# Nanobody design against a DUF2493 domain-containing protein

Target, a DUF2493 domain-containing protein from Pseudomonadota: MCARPVSERPFLRVLVTGSTTWDNPETIRRALSQLPPHSVIVTGDTPGADACAIAVATGLGLTVQRMKKNRADQRAFPGEAWRGLNERMLATGIDLVLAFHADYGQPGCARGTVHMVELAGKSGTEVRIFRT

Starting nanobody: EVQLVESGGGLVQPGGSLRLSCAASGFTFSRASMSWVRQAPGKGLEWIGRIFKSGVVDYNPSLKSLVTISRDNSKNTLYLQMNSLRAEDTATYYCARVGIVVEPSSPLGEYYWGQGTTVTVSS

Predicted complex (target, then binder):
């Protein structure tokens, strides 16, 4: 019976995004350590939040799926290939977005994170945002 | 237009059980994270738990043994099963569609709330 959730939890697929200058792995560790076992972390491959998340997730035994900008992203969004990457990451089937960016909410700041939050909102995907 | 309508509240004796329902419309229920929250008389909001579109549930640790959250996407309905009820569980219970939560760790960043259903636990 599909309607009985659960003495056992399925996996979450969790997208991590944020600042390329994020340097506090403990915030990421606290967020990821609460996830069910065998959850999958989807992230880009830039410094900062992505790199911290990869290291933290690996230490916690979580699966990491790294994704990179590609030529199709660059063609679709000249000069802004990160938009295409954001779309492709969400399209992999994301339950939760975790965003780590100290400047989120300041005008003109955190453009990639703001874009991810906008995309997640359109798809109904939950977002948690950490500024510290 | 988003609507959330809770039902199933009422008077229940201590030790009893109750199942609350939340009928959702105006959005794609199967894609949304949903939450239950309660407010006891004279107190602040207390988060009960959240269910993701995948069916995974994240409970308030202090309530985890007392409650079960489930969803039926074919009926656009969220459920809260409560067992072993005590007087301190007397509250108005709300469902919410979860969206964006900004630090600190409050899970109450929902955009849309129901009007609530009242549960009174009393002899």
């Amino acid at each position: 019976m599909c309607a009985r959730p659960v003495s056992e939890r399925p996996f979450l697929r969790v997208l991590v995004t944020g600042s390329t200058t994020w340097d506090n792995p403990e915030t990421i560790r606290r967020a990821l350590s609460q996830l069910p076992p065998h959850s999958v972390i989807v992230t880009g491959d830039t410094p900062g939040a992505d790199a911290c998340a990869i290291a933290v997730a690996t230490g916690l035994g979580l699966t990491v799926q790294r994704m990179k900008k590609n030529r199709a992203d660059q063609r679709a969004f000249p000069g802004e290939a990160w938009r295409g990457l954001n779309e492709r990451m969400l399209a992999t089937g994301i339950d939760l977005v975790l965003a780590f960016h100290a400047d989120y909410g300041q005008p003109g700041c955190a453009r990639g994170t703001v874009h991810m939050v906008e995309l997640a909102g359109k798809s109904g995907t939950e977002v948690r945002i950490f500024r510290t | 237009e988003v609507q959330l309508v809770e039902s199933g509240g009422g008077l229940v004796q201590p030790g009893g059980s109750l199942r609350l329902s939340c009928a959702a419309s105006g959005f794609t229920f199967s894609r949304a994270s949903m939450s239950w929250v309660r407010q006891a008389p004279g107190k602040g909001l207390e988060w009960i738990g959240r269910i993701f579109k995948s069916g995974v549930v994240d409970y308030n640790p202090s309530l985890k043994s007392l409650v079960t959250i489930s969803r039926d996407n074919s009926k656009n309905t969220l459920y809260l099963q409560m067992n072993s009820l005590r007087a301190e569980d007397t509250a108005t219970y709300y469902c919410a569609r979860v969206g964006i939560v900004v630090e600190p760790s409050s899970p109450l960043g929902e955009y849309y709330w129901g009007q609530g259903t009242t549960v009174t636990v009393s002899s």

The site centred on the target strand around Val127 and Ile129, whose backbone paired with the binder's CDR3 loop. Binder Ser33 and Arg50 met target Glu126, while CDR2 covered target Leu12 and Leu96 and hydrogen-bonded to Ile94 and Asp95.

All structures and outcomes were computed, and none was measured experimentally. Numbering is sequential along each chain, not by an antibody scheme. Each round modified the baseline, the best design up to that point.

## Round 1: Arg50 to Asp, Phe52 to His

Predicted binding after these CDR2 replacements was worse than the starting design's, and they were dropped. Arg50 had formed a salt bridge with target Glu126, and Phe52 had rested against target Leu12 and Leu96. The variant could not be placed reliably. Charge repulsion and poorer hydrophobic packing were both plausible causes.

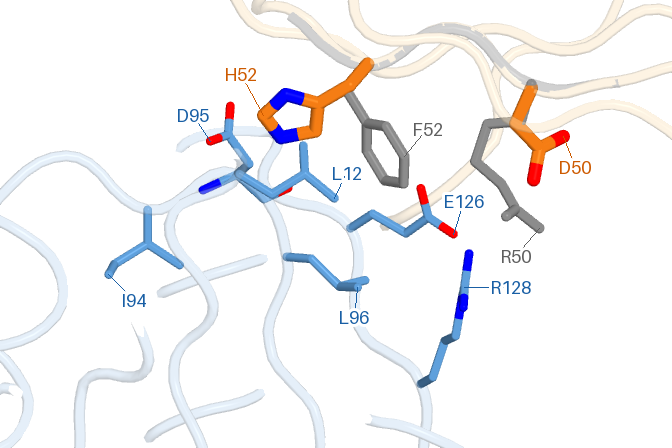
Arg50 to Asp and Phe52 to His overlaid on the earlier pose, with old side chains gray, new ones orange, and target residues including Leu12, Leu96 and Glu126 blue. Dashes in these pictures mark polar contacts in a single prediction; the discussion ignores those that don't recur across predictions.

## Round 2: Ala32 to Tyr

Put simply, Ala32 to Tyr was predicted to make the binder stick more tightly. In CDR1, alanine had only grazed target Gly124, whereas tyrosine lay against it, probably because glycine leaves its backbone open to a flat ring. Binder Lys53 also gained a hydrogen bond to target Thr125, while target Arg128 gained packing from Val101 and a salt bridge from Glu103. This became the baseline.

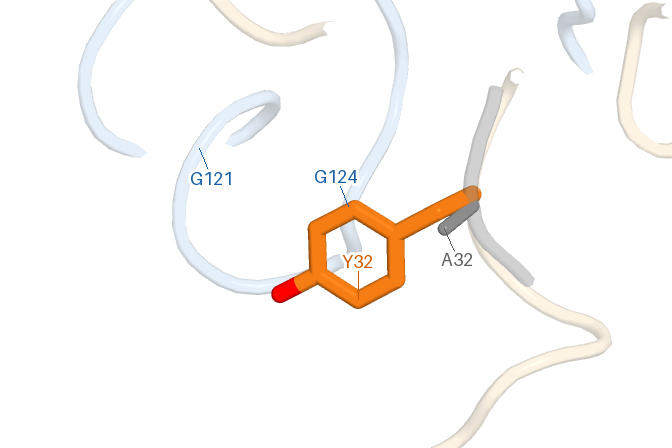
Ala32 to Tyr beside target Gly121 and Gly124.

## Round 3: Tyr32 to Ser, Arg50 to Lys, Phe52 to His

In simulations, this variant was predicted to bind far less favorably than the baseline and was set aside, its position on the target uncertain. It removed the tyrosine over target Gly124 and put a more polar ring at the leucine patch. Lysine preserved the charge facing target Glu126, but that was not enough in this combination.

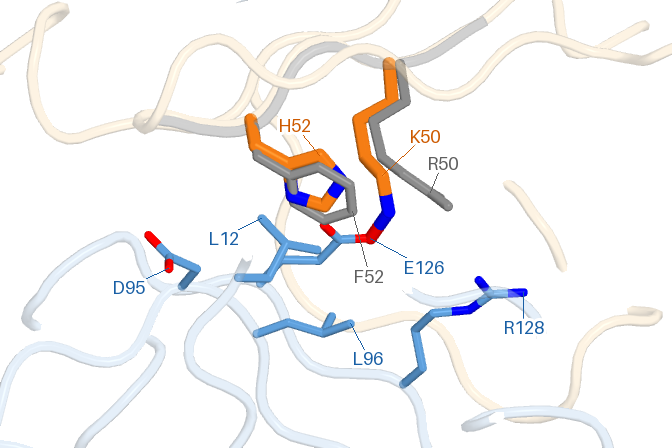
Arg50 to Lys and Phe52 to His near target Leu12, Leu96 and Glu126.

## Round 4: Val101 to Ile

After Val101 to Ile, the modelled binder held on about as tightly as the baseline, so valine stayed. Both residues made backbone hydrogen bonds to target Val127 and Ile129 and leaned on Arg128. The extra carbon apparently added nothing useful.

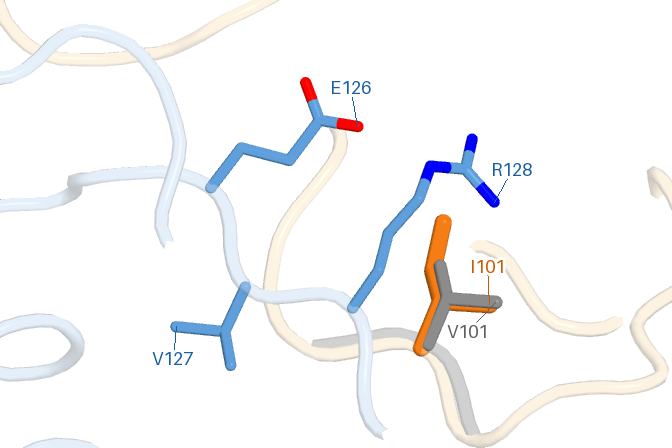
Val101 to Ile beside target Glu126, Val127 and Arg128.

## Round 5: Tyr32 to Gln, Arg50 to His, Glu103 to Leu

Computed binding after these replacements was far worse than that of the baseline, which was retained. No dependable arrangement emerged. Leucine could not reproduce Glu103's salt bridge to target Arg128, and mostly neutral histidine was probably a poor partner for target Glu126. The ring over target Gly124 was also gone.

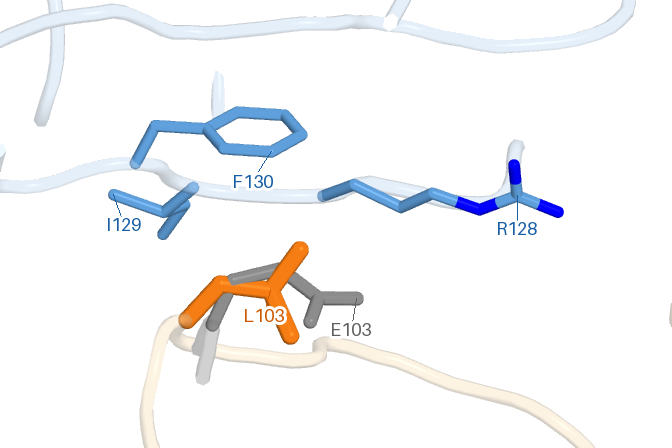
Glu103 to Leu near target Arg128, Ile129 and Phe130.

## Round 6: Arg31 to Ser, Val101 to Thr

Together, these replacements were predicted to make the binder stick more tightly, and both entered the baseline. Position 31 still only brushed the target loop around Gly124. Thr101 kept the backbone pairing but no longer leaned on target Arg128. Binder Glu103 left target Arg128 and Phe130 to pack and form a salt bridge with Arg131, while binder Pro104 settled against Phe130. Removing a positive charge may have suited this arginine-bearing site, but neither replacement was tested alone.

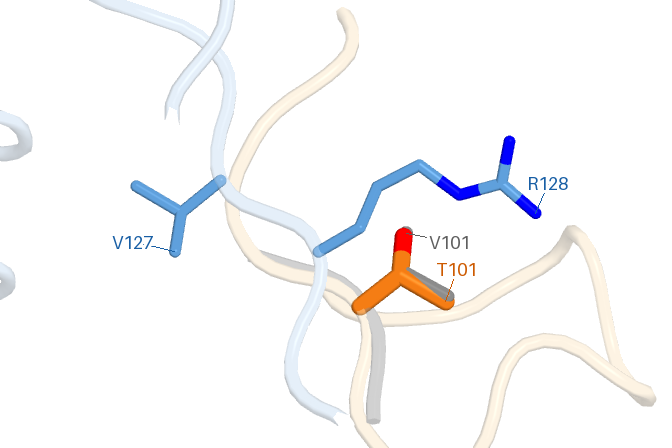
Val101 to Thr beside target Val127 and Arg128.

## Round 7: Tyr32 to Gln, Lys53 to His, Pro104 to Glu

In the modelled complex, this variant bound far less favorably than the baseline and was discarded. Lys53 had hydrogen-bonded to target Thr125 and the Ile94 backbone, a reach histidine may lack. Tyr32 had covered target Gly124, and Pro104 had touched target Arg128 and Phe130. Without a trustworthy structure, the cause remained open.

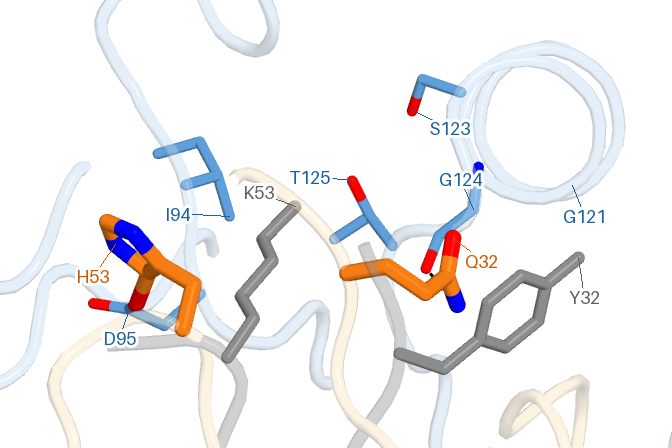
Lys53 to His and Tyr32 to Gln near target Ile94, Gly124 and Thr125.

## Round 8: Gly109 to Ala

After Gly109 to Ala, the binder's expected hold was about as tight as the baseline's, and glycine was kept. Neither residue made lasting contact with the target. Binder Glu103 traded target Arg131 for Phe130, and Pro104 lost its contact with Phe130, with no evident net effect.

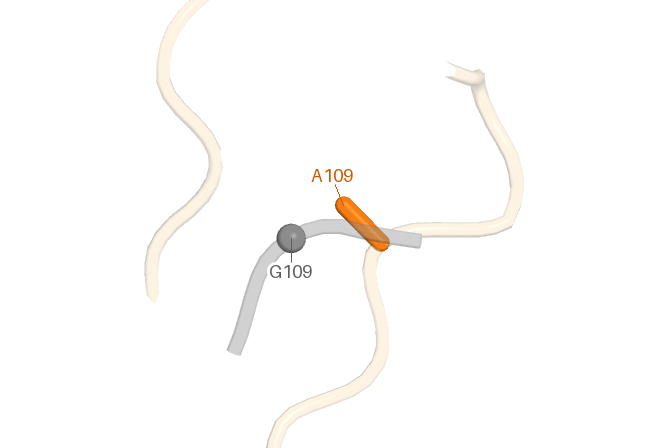
Gly109 to Ala, with no target residue near enough to draw.

## Round 9: Lys53 to Tyr, Gly99 to Arg, Val102 to Tyr

Predicted binding with these replacements was far worse, leaving the baseline unchanged. Gly99 had paired with the backbone of target Val127, and Val102 had nestled against target Ile129 and Arg131. Bulkier side chains may have crowded the strand, and Lys53's hydrogen bonds may have gone, but the variant's placement was too uncertain to tell.

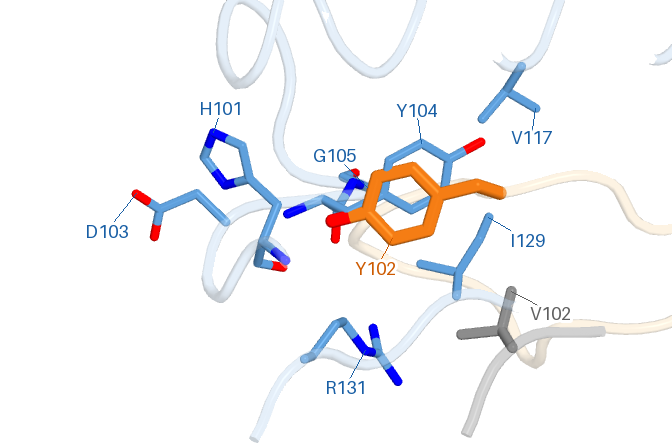
Val102 to Tyr overlaid on the earlier pose, near target Val117, Ile129 and Arg131.

## Round 10: Phe52 to Asn, Val56 to Glu, Glu103 to Asp

In short, this set made the binder stick far less tightly in the predictions, and it was not kept. No clear binding position emerged. Phe52 and Val56 had both covered target Leu12, so polar replacements probably matched that patch poorly. Asp103 also shortened the side chain that had reached target Arg131.

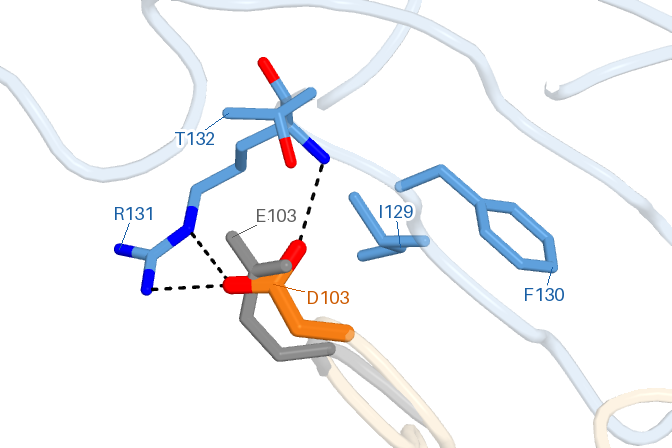
Glu103 to Asp near target Ile129, Phe130 and Arg131.

## Round 11: Tyr32 to Phe, Ser33 to Asp

This variant was computed to bind far less favorably than the baseline and was dropped. It could not be positioned with confidence. Ser33 had hydrogen-bonded to target Glu126, so aspartate would have set one acid against another. That seemed a likelier cause than losing Tyr32's hydroxyl, though the two were not separated.

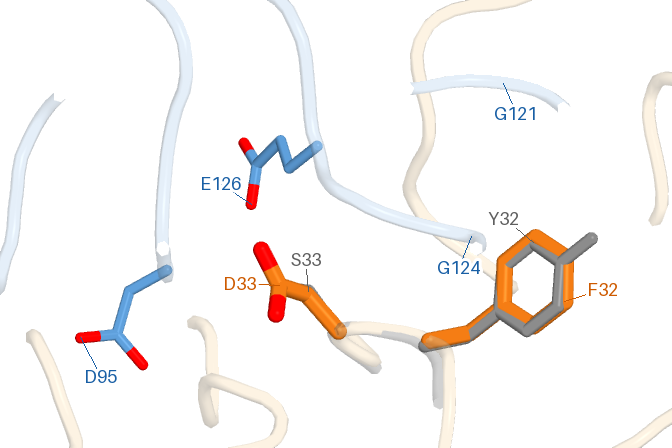
Tyr32 to Phe and Ser33 to Asp overlaid on the earlier pose, near target Gly124 and Glu126.

## Round 12: Val57 to Thr, Glu103 to Asp, Pro104 to Gly

After these replacements, the binder was predicted to hold on more loosely than the baseline, which stood. Position 57 stayed off the target. Asp103 preserved the contacts with target Ile129 and Arg131 and added a hydrogen bond to the latter's backbone. However, Gly104 gave up proline's packing against target Arg128 and Phe130, and binder Ser33 lost its packing against Glu126. The contacts did not single out a cause.

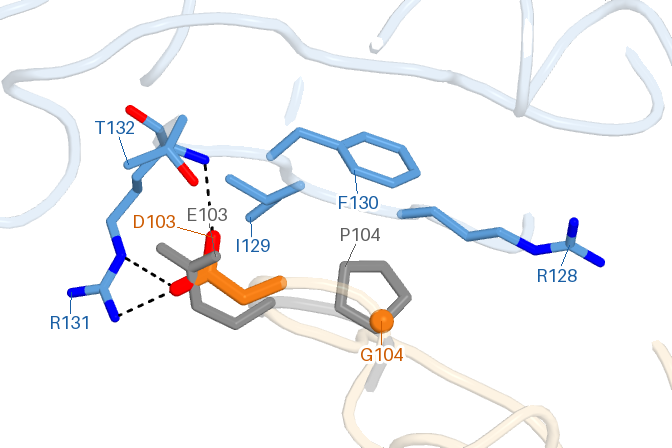
Glu103 to Asp and Pro104 to Gly along target Arg128 through Thr132.

## Round 13: Ser33 to Leu, Lys53 to Ser

Modelled binding after this pair was far worse than the baseline's, and neither was adopted. The bound geometry was unresolved. Leucine lacked the hydroxyl that had bonded to target Glu126, and serine was probably too short to span target Ile94 and Thr125.

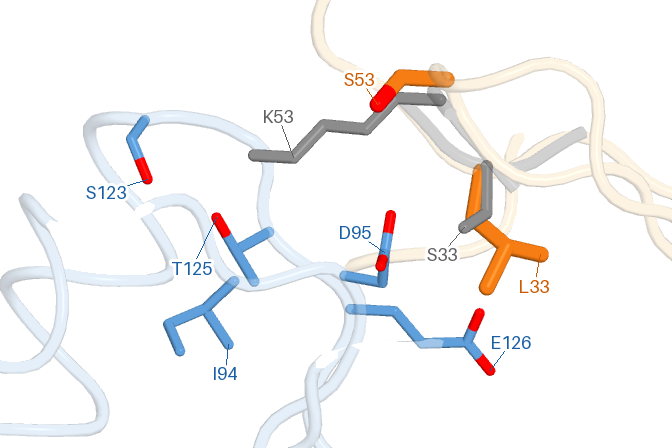
Ser33 to Leu and Lys53 to Ser overlaid on the earlier pose, near target Ile94, Thr125 and Glu126.

## Round 14: Ser30 to Gln, Arg50 to Asn, Gly55 to Pro

These replacements were computed to make the binder stick far less tightly, and the baseline remained. The binder shifted on the target, and Asn50 only skimmed target Glu126, losing the salt bridge. Neither Gln30 nor Pro55 made stable contact, although proline may have strained the CDR2 turn.

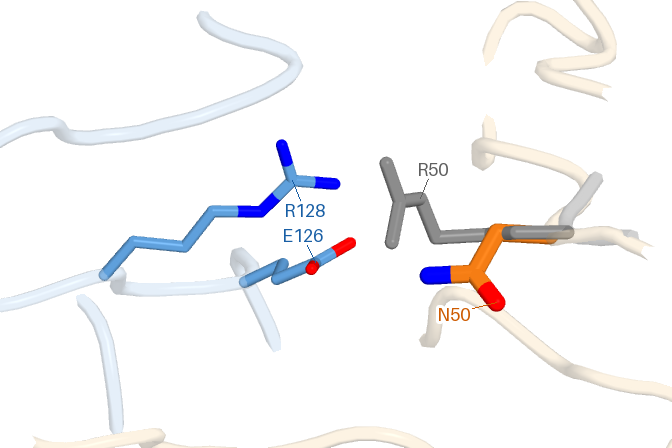
Arg50 to Asn near target Glu126 and Arg128.

## Round 15: Phe52 to Tyr, Val56 to Ile

In simulations of the complex, this variant was predicted to bind less favorably than the baseline and was not carried forward. Tyr52 gained a hydrogen bond to target Arg128 but lost contact with Leu96. Ile56 reached target Pro10 and Phe11 as well as Leu12, while binder Ile100 came away from target Ile129. The lost hydrophobic packing may have outweighed the gains.

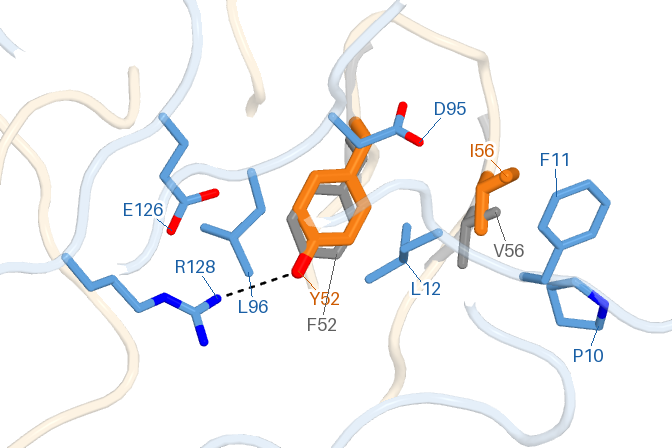
Phe52 to Tyr and Val56 to Ile near target Pro10, Phe11, Leu12, Leu96 and Arg128.

## Round 16: Gly55 to Ser, Pro104 to Gly, Tyr111 to Asp

After these replacements, the binder was predicted to hold on far more tightly than the baseline, and all three were kept. None of the new residues touched the target consistently. Binder Glu103 left target Arg131, regaining its salt bridge with Arg128 and packing against Phe130. These contacts did not explain so large a gain, and loop shape or overall charge may have contributed. Gly104 had also appeared in the unfavorable round 12, so it could not be credited alone.

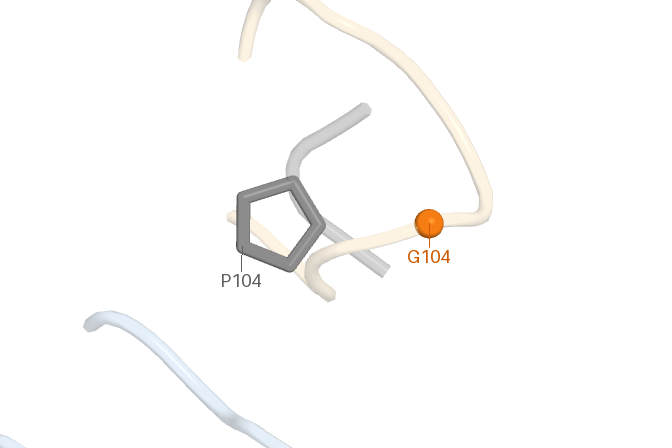
Pro104 to Gly, with the old binder overlaid on the new pose and no target residue near enough to draw.

## The final design

The round 16 design was the best overall: EVQLVESGGGLVQPGGSLRLSCAASGFTFSSYSMSWVRQAPGKGLEWIGRIFKSSVVDYNPSLKSLVTISRDNSKNTLYLQMNSLRAEDTATYYCARVGITVEGSSPLGEDYWGQGTTVTVSS

It carried Arg31 to Ser, Ala32 to Tyr, Gly55 to Ser, Val101 to Thr, Pro104 to Gly and Tyr111 to Asp. Its predicted binding was far better than the starting nanobody's, and its interface was modelled with confidence.

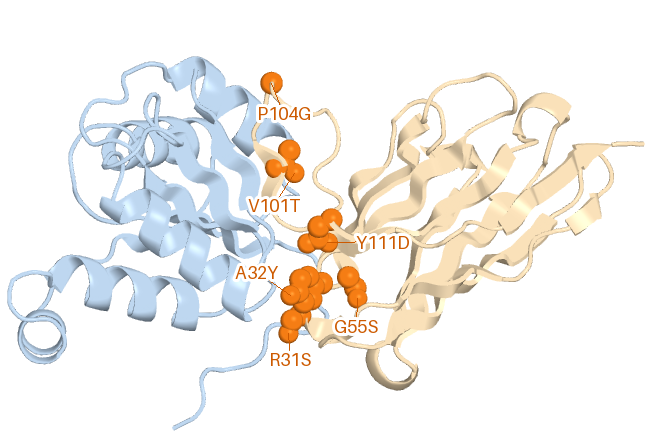
The final complex, with the target pale blue, the binder pale orange and side chains that differ from the start as orange spheres.

## What this target wanted from a binder

The predictions favored CDR3 backbone pairing from binder positions 99, 101 and 103 to target Val127 and Ile129, supported by hydrophobic Ile100 and Val102. Position 101 accepted valine, isoleucine or threonine, all beta-branched, and an acid at 103 could meet target Arg128 or Arg131.

Beside the strand, the favored designs kept small, polar Ser33 and positive Arg50 at target Glu126, long Lys53 at target Ile94 and Thr125, and nonpolar Phe52 and Val56 on the leucine patch. Tyr32 over target Gly124 was the only replacement predicted to help on its own.

The changes to avoid were inferred from combined replacements: acids facing target Glu126, loss of binder Arg50 or Lys53, polar groups on the leucine patch, and bulk at binder positions 33, 99 or 102.